The target is a BlaI/MecI/CopY family transcriptional regulator from a Gemmatimonadales bacterium.

Target sequence: MNGLPEDVRTFLHQHVDSVEQLEVLLLLWRAPERGWTSEEVATAVYSHPSSVVRRLAMLLGQGLLREREPGCYQYAPRTADLHDTVTRLDHTYRERRVAVVTLIASKPIENVRAFSDAFRIRRKKEE

Starting nanobody, numbered sequentially along the chain: EVQLVESGGGLVQAGGSLRLSCVASGIIDSDDGMAWYRQPPGNERDWVATIAGIYTNYADSVKGRFTVSRDNAKNTLYLQMNSLEPEDTATYYCWDRLRKIWGQGTLVTVSS

A model of the two together, with the target as the first chain:
């Protein structure tokens, strides 16, 4: 039993594919009035702008950010429930860092078919 | 370098539908994130929709009426616009987030 709050577990499973994505989300959550460029975010999380752009785009698609103008990103969750979840996620990450990282880094194995399908998809990467 | 070309705009009566296309001249990674923006006459560009991987998000004003999608084999981004309203009148632009490039735009005019 990992002891993480249910909404945090669900959010991590459904929406957070990497620790980088979590770090980008929480960076912007901590400064909700600020607009960020992908370059500023990349510097702050010690990453590349091209990787960060992908994370920012996913967070936009998830309804957690808005673009104030193209290329300028701001924390702006679409619902109060999303905001509450992110707030608990920050708290949980601070208190249970290893558990959160482990959950993100390890994909829950649902069954062999799901694993086989993922492997099959990846094999189409090259011709 | 990548260029983006929008098409499919035109004049349509309120309640009608249009499908916009944005064709990229180069390969677009599905994870890079693409977006549709629109610029109503005399106004700033407003965000319409974002697609990144499996995730999509929409401005409140178009949610439920517009659908963004992509055909990776054709390097094409689509915007299906249904139940069009006069307030949807604008030049529609596709935006490549990673490369920070815009298409030239396609005009949509919705008559009452």
């Amino acid at each position: 039993m990992n002891g993480l709050p249910e909404d945090v577990r669900t959010f991590l499973h459904q929406h957070v594919d990497s620790v980088e994505q979590l770090e980008v989300l929480l960076l912007l959550w901590r400064a909700p009035e600020r607009g960020w460029t992908s370059e500023e975010v990349a510097t702050a999380v010690y990453s590349h702008p091209s990787s960060v752009v992908r994370r920012l785009a996913m967070l936009l698609g998830q309804g957690l950010l808005r673009e104030r103008e193209p290329g300028c990103y701001q924390y702006a969750p679409r619902t109060a429930d999303l905001h509450d979840t992110v707030t608990r996620l920050d708290h949980t990450y601070r208190e249970r860092r290893v558990a959160v990282v482990t959950l993100i880094a390890s994909k829950p194995i649902e069954n062999v078919r799901a694993f086989s399908d993922a492997f099959r998809i990846r094999r189409k990467k090259e011709e | 370098e990548v260029q983006l070309v929008e098409s499919g705009g035109g004049l349509v009566q309120a309640g009608g539908s249009l499908r916009l296309s944005c064709v990229a001249s180069g390969i677009i990674d599905s994870d890079d994130g693409m977006a549709w923006y629109r610029q109503p006459p005399g106004n700033e560009r407003d965000w319409v929709a974002t697609i990144a991987g499996i995730y999509t998000n929409y401005a409140d004003s178009v949610k439920g009426r517009f659908t963004v999608s992509r055909d990776n084999a054709k390097n094409t981004l689509y915007l299906q616009m249904n139940s069009l309203e006069p307030e949807d009148t604008a030049t529609y632009y596709c935006w490549d987030r990673l490369r920070k490039i815009w298409g030239q735009g396609t005009l949509v005019t919705v008559s009452s």

Every structure and every change in binding described here comes from computation, not from measurement.

With Tyr58 to Phe in the binder's CDR2, the target is predicted to be engaged better than by the starting nanobody. Residue 58 hydrogen-bonds to target Arg78 through its backbone, so removing the hydroxyl leaves that bond intact. The contacts offer no reason for the gain, but this becomes the working design.

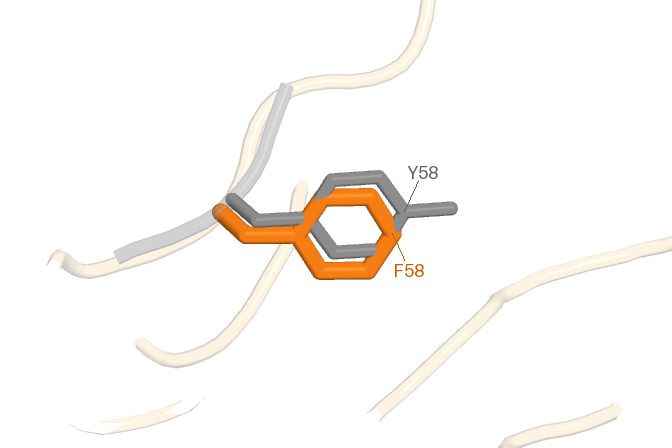
Tyr58 to Phe, with the old side chain gray and the new one orange; target residues, blue in these close-ups, are too distant to appear. Each close-up shows one of several predicted models, with close polar atoms joined by dashes; a bond that most other predictions lack is treated as absent in the text.

According to the prediction, the variant with Trp95 to Tyr and Arg97 to Phe, both in CDR3, binds far worse than the working design. Trp95 lay against target Pro70, while Arg97 rested on the target's Val53, Ala57 and Tyr73 and formed a salt bridge with Glu67. The variant has no reliable placement on the target, and either change could be responsible.

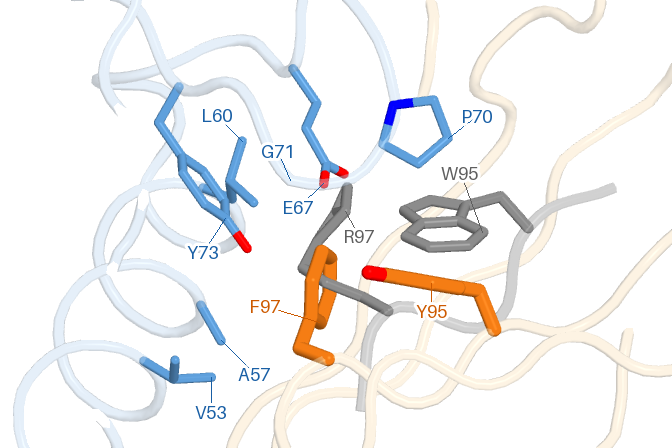
Arg97 to Phe and Trp95 to Tyr, near target Val53, Ala57, Glu67, Pro70 and Tyr73.

The bottom line on Ala52 to Trp, Tyr55 to Ile, Asn57 to Thr and Arg97 to Ile is much poorer predicted binding. The three CDR2 residues lined the target helix running from Ala57 to Gln62, with Tyr55 also hydrogen-bonding to the target's Gln14 backbone and Gln62. No convincing complex forms. Tryptophan may be too bulky at 52, though the changes cannot be separated.

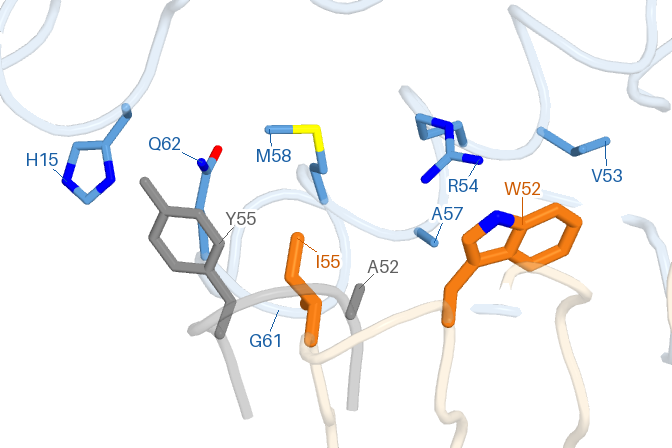
Tyr55 to Ile and Ala52 to Trp, beside target His15, Ala57, Met58, Gly61 and Gln62.

With Tyr55 to Phe, Thr56 to Val, Asn57 to Leu and Lys100 to Arg in place, modelled engagement is far weaker. The changes strip the hydrogen-bonding groups from three consecutive CDR2 side chains and alter the CDR3 partner of target Glu39. The binding mode becomes uncertain, and no single change can be blamed.

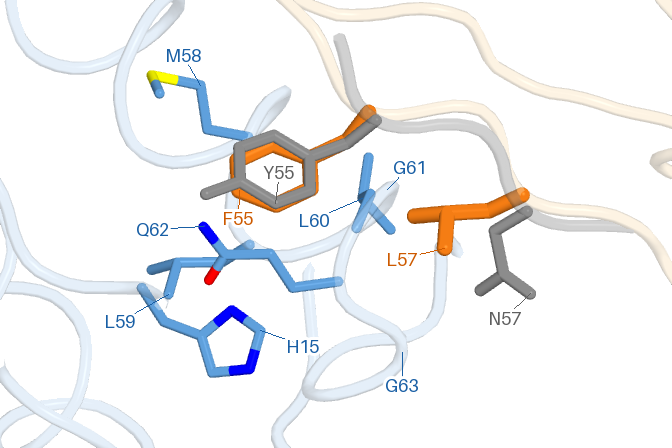
Tyr55 to Phe and Asn57 to Leu, overlaid on the earlier pose near target Met58, Leu60, Gly61 and Gln62.

The Asp31 to Glu variant, in CDR1, is predicted to bind about as well as the working design. Aspartate lay against target Arg54; glutamate only grazes Arg54 and Met58, while the binder's Asp32 picks up a salt bridge to Arg54. The shifts may offset one another, and the change is not kept.

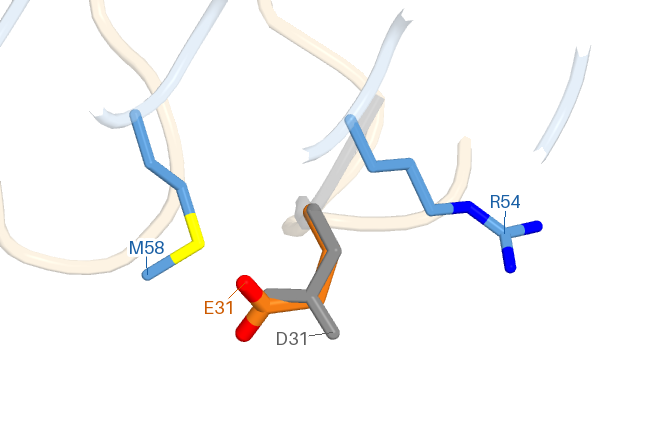
Asp31 to Glu, next to target Arg54 and Met58.

For Ala52 to Ile alone, the result is much poorer computed binding. The alanine's methyl group sat against Ala57 and Met58 on the target helix, and with isoleucine the nanobody finds no dependable position. I infer that the space is too tight for a large side chain, which fits the earlier tryptophan too.

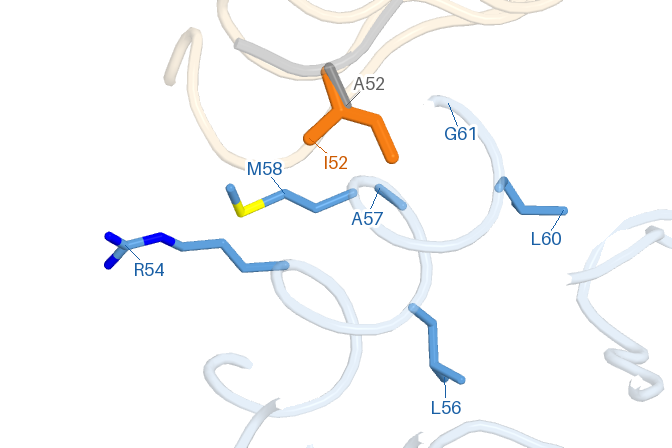
Ala52 to Ile, overlaid on the earlier pose against target Ala57, Met58 and Leu60.

With Asp32 to Glu, Thr56 to Asp, Arg97 to Lys and Lys100 to Arg, the target is engaged far less well in the model. Asp32 and Thr56 only brushed the target, whereas Arg97 and Lys100 paired with its Glu67 and Glu39. Both positive charges survive, yet no clear pose does, so conserving those charges is not enough in this combination.

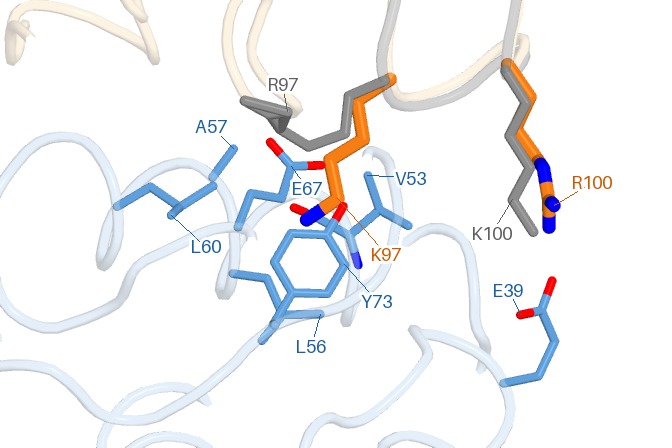
Arg97 to Lys and Lys100 to Arg, overlaid on the earlier pose near target Glu39, Glu67 and Tyr73.

The prediction has the variant with Asp31 to Val, Asp32 to Val, Tyr55 to Leu and Leu98 to Tyr binding far worse. It removes the CDR1 acids near target Arg54, gives up Tyr55's hydrogen bonds, and enlarges the CDR3 residue resting on target Ser50 and Val53. Any of these could contribute, and the resulting complex is too uncertain to interpret.

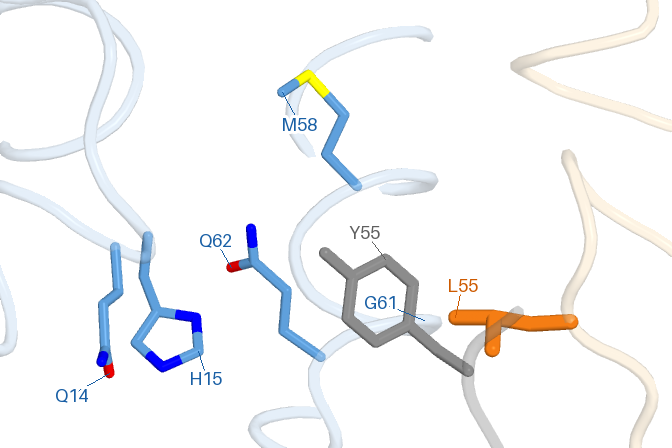
Tyr55 to Leu, among target Gln14, His15, Met58, Gly61 and Gln62.

Asn57 to Ile, on its own, gives much poorer predicted binding. The asparagine hydrogen-bonded to the target's Leu60 backbone and Arg78 and lay over Gly61. Isoleucine has no polar group to offer, and the nanobody no longer docks convincingly. This site probably needs the amide's shape and hydrogen bonding, consistent with the earlier threonine and leucine variants.

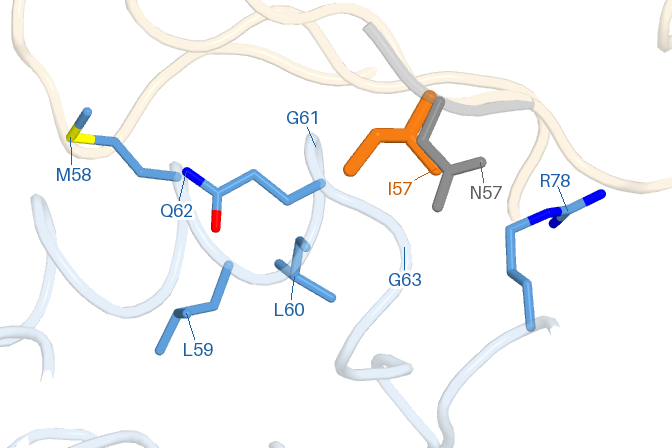
Asn57 to Ile, overlaid on the earlier pose near target Leu60, Gly61 and Arg78.

With Asp31 to Phe and Phe58 back to Tyr, modelled engagement improves, and this becomes the working design. Residue 58 keeps its backbone bond to target Arg78, while Phe31 gives up the contact with target Arg54 and makes no lasting new one. Only Phe31 distinguishes this design from the start, so it accounts for the advantage over that sequence, though the contacts do not show how.

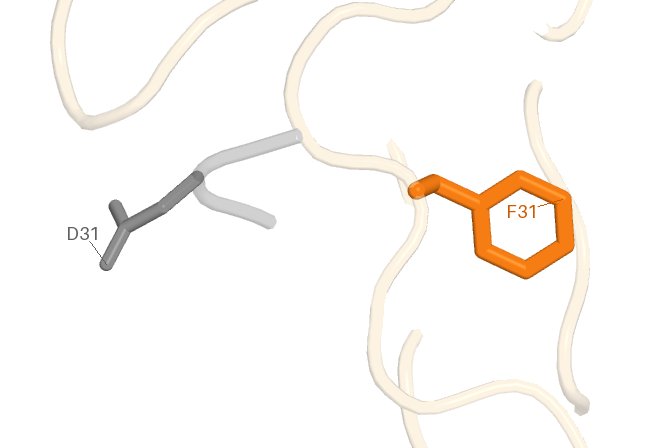
Asp31 to Phe, with the old binder overlaid on the new pose and no target residue near enough to draw.

The variant with Phe31 back to Asp, Ile54 to Gly, Tyr55 to Phe and Arg97 to Leu is predicted to bind better, and all four changes carry forward. Binder residues 31 and 54 make no persistent target contact before or after. Phe55 loses the hydrogen bonds to target Gln14 and His15 but still covers Met58, Gly61 and Gln62. Leu97 gives up the salt bridge to target Glu67 and keeps contact with Ala57 and Tyr73, while the binder's Trp95 now hydrogen-bonds to Glu67. Nonpolar side chains may suit these patches, since burying polar groups costs desolvation, but no one change can take the credit.

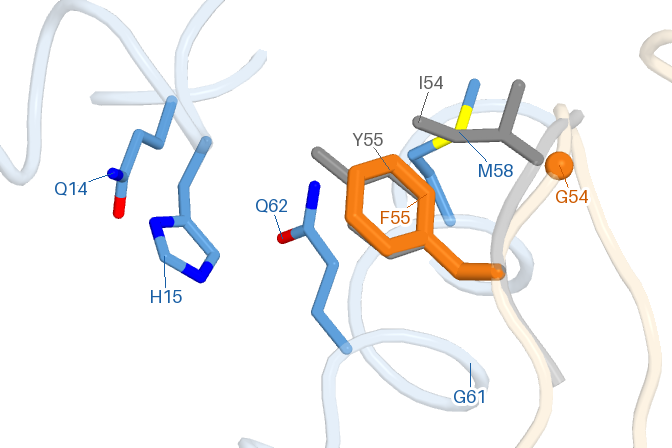
Tyr55 to Phe and Ile54 to Gly, near target Gln14, His15, Met58, Gly61 and Gln62.

The bottom line on Gly33 to Lys, in CDR1, is much poorer predicted binding than the new working design. Glycine just reached target Ala57, and with lysine no trustworthy complex emerges. There is probably little room for a side chain here, or the loop may depend on glycine's backbone flexibility.

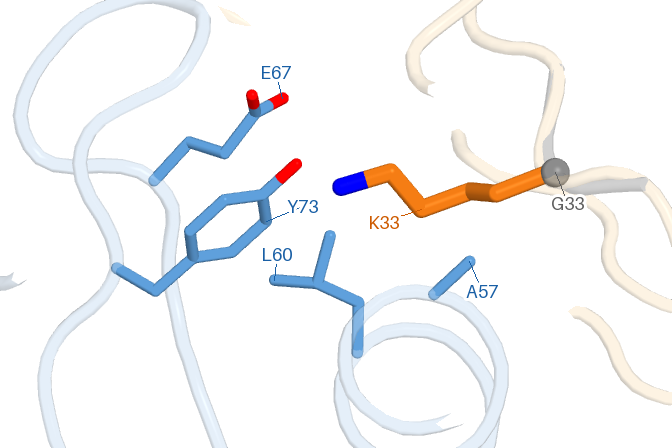
Gly33 to Lys, overlaid on the earlier pose near target Ala57, Leu60, Glu67 and Tyr73.

With Gly33 to Asn, Phe55 to Ser, Thr56 to His and Leu98 to Met, computed engagement is far worse. Position 33 again acquires a side chain, and serine is too small to replace the ring over target Met58, Gly61 and Gln62. Both are plausible reasons why the pose is unresolved, but neither is isolated.

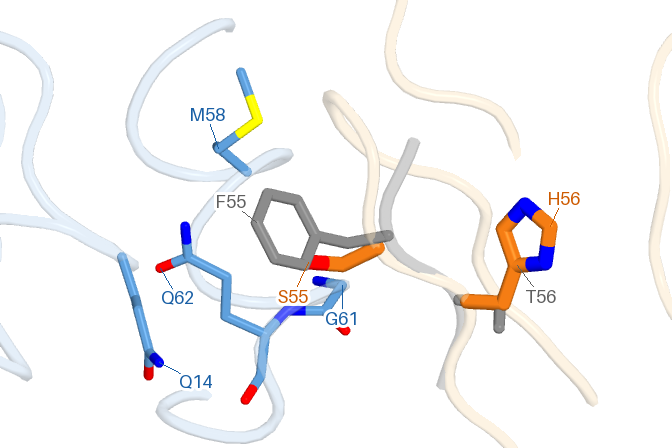
Phe55 to Ser and Thr56 to His, overlaid on the earlier pose near target Met58, Gly61 and Gln62.

According to the prediction, the variant with Phe55 to Ile, Asn57 to His, Tyr58 to Glu and Lys100 to Gln binds worse. The nanobody moves to a different pose, leaving its contacts with the target's Leu60 backbone, Arg78 and Glu39. Ile55 and His57 now gather around target Trp29 and Pro32, Gln100 meets target Arg88, and Glu58 sits near the like charge of target Glu33. These contacts apparently fail to replace the original ones.

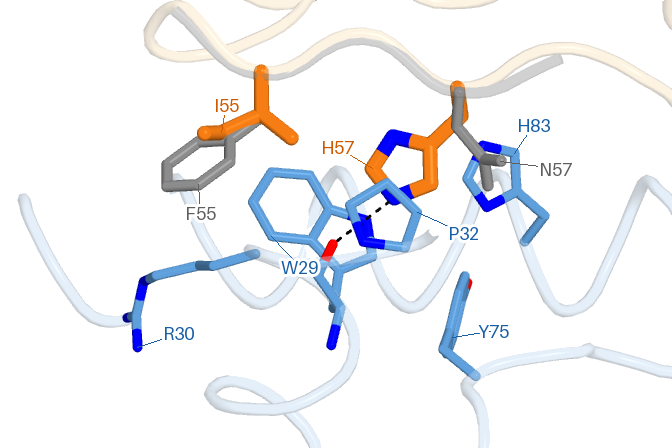
Asn57 to His and Phe55 to Ile, with the old binder overlaid on the new pose near target Trp29, Pro32, Tyr75 and His83.

Ala52 to Leu, Phe55 to Leu, Thr56 to Pro and Lys100 to Tyr together give much poorer predicted binding. The complex is poorly defined, with several possible causes. Leucine may crowd target Ala57, proline constrains the CDR2 backbone, and tyrosine cannot form the salt bridge to target Glu39.

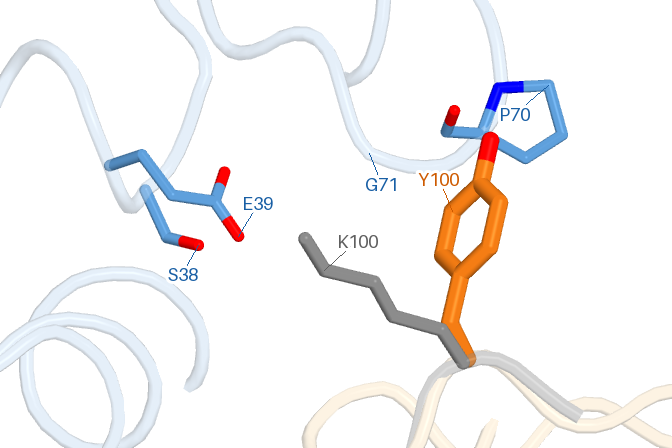
Lys100 to Tyr, overlaid on the earlier pose near target Ser38, Glu39 and Pro70.

With Asp32 to Tyr, Gly33 to Leu, Gly53 to Ile and Thr56 to Ala, the target is predicted to be engaged far less well. Asp32's salt bridge to target Arg54 is removed, and bulky residues replace two glycines that skimmed target Ala57 and Met58. Crowding against the helix could explain why no firm pose remains, as could the lost charge.

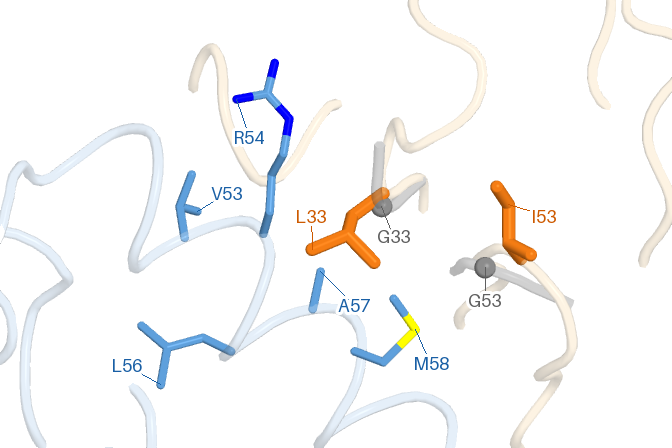
Gly53 to Ile and Gly33 to Leu, overlaid on the earlier pose along target Val53, Arg54, Ala57 and Met58.

The variant with Thr56 to Ser and Leu97 to Met is modelled as binding much like the working design, which stays unchanged. Serine grazes target Gly61 as threonine did, methionine takes over leucine's contacts with target Ala57 and Tyr73, and the binder's Trp47 gains contact with target Leu60. Either aliphatic chain seems to suit position 97.

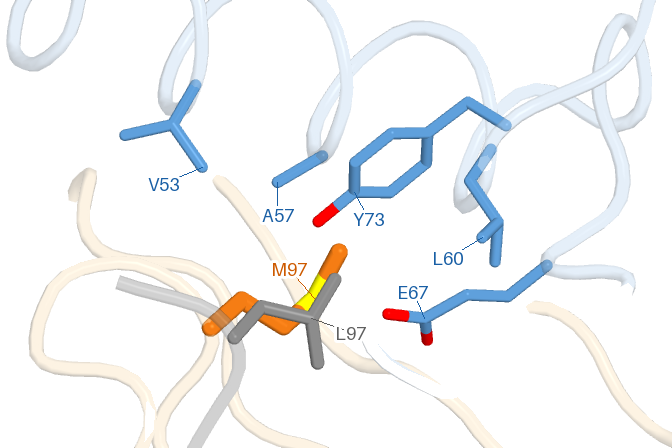
Leu97 to Met, among target Val53, Ala57, Leu60, Glu67 and Tyr73.

For Thr50 to Met and Phe55 to Leu, both in CDR2, predicted binding is essentially unaffected, and neither is kept. Threonine touched target Leu60, and methionine extends to Ala57 and Gly61 as well. Leu55 covers the same target residues as phenylalanine, so an aromatic ring appears dispensable, at least alongside Met50.

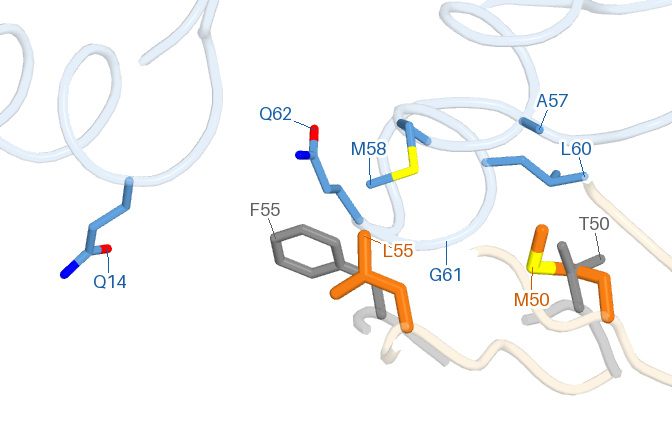
Phe55 to Leu and Thr50 to Met, near target Ala57, Met58, Leu60, Gly61 and Gln62.

With Asp32 to Arg, Ala52 to Ser, Tyr58 to His and Leu97 to Phe, computed engagement is far worse, and no credible pose is found. Arg32 puts a positive charge where aspartate paired with target Arg54, and Phe97 brings a rigid ring to the patch at target Ala57 and Tyr73. Repulsion and poor fit are both possible, but remain untested individually.

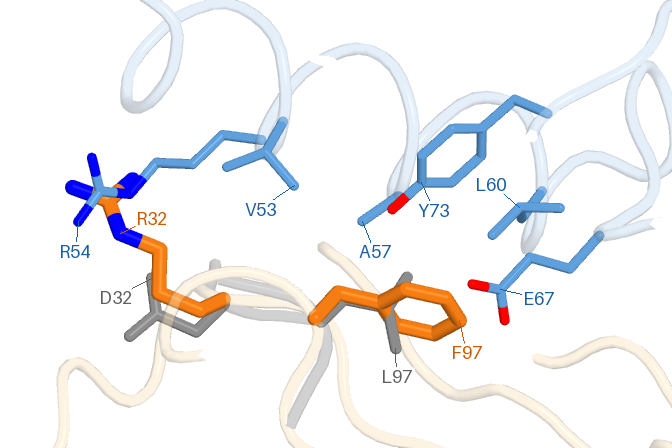
Leu97 to Phe and Asp32 to Arg, overlaid on the earlier pose near target Arg54, Ala57, Glu67 and Tyr73.

The best design overall differs from the start by Ile54 to Gly, Tyr55 to Phe and Arg97 to Leu. It has a confidently modelled interface and is predicted to bind far better than the starting nanobody.

Final sequence: EVQLVESGGGLVQAGGSLRLSCVASGIIDSDDGMAWYRQPPGNERDWVATIAGGFTNYADSVKGRFTVSRDNAKNTLYLQMNSLEPEDTATYYCWDLLRKIWGQGTLVTVSS

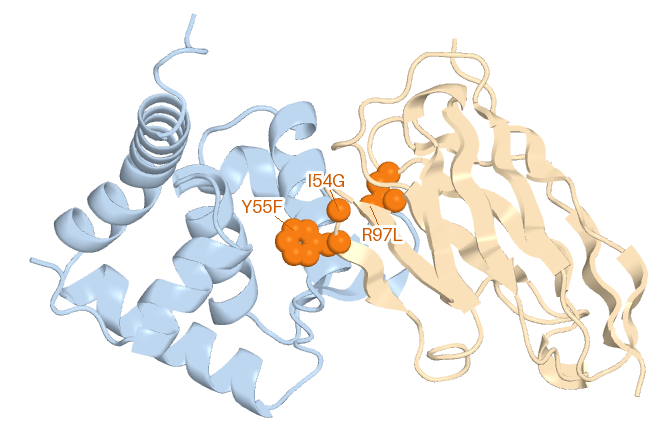
The final complex, with the target pale blue, the binder pale orange, and side chains that differ from the start as orange spheres.

For this target, the predictions favor a close fit along the helix from Ser50 to Gln62. The clearest preferences in the binder are for Gly33, a small Ala52, and Asn57 bonded to the target's Leu60 backbone, since a single substitution at any of them sharply reduces predicted binding. Nonpolar side chains suit the neighboring patches: Phe55, or Leu alongside Met50, over target Met58 and Gly61; Leu or Met at 97 against target Ala57 and Tyr73; and Leu98 on target Val53.

Around these, the best model pairs the binder's Asp32, Asp60 and Lys100 with the target's Arg54, Arg78 and Glu39. Binder Tyr37 and Trp95 hydrogen-bond to target Glu67 and, with Trp102, rest on Pro70. None of these residues is tested alone, so keeping them is a cautious default. Binder positions 31 and 58 allow some variation. The predictions argue most clearly against added bulk at 33 or 52 and against trading the amide at 57 for a hydrophobic side chain.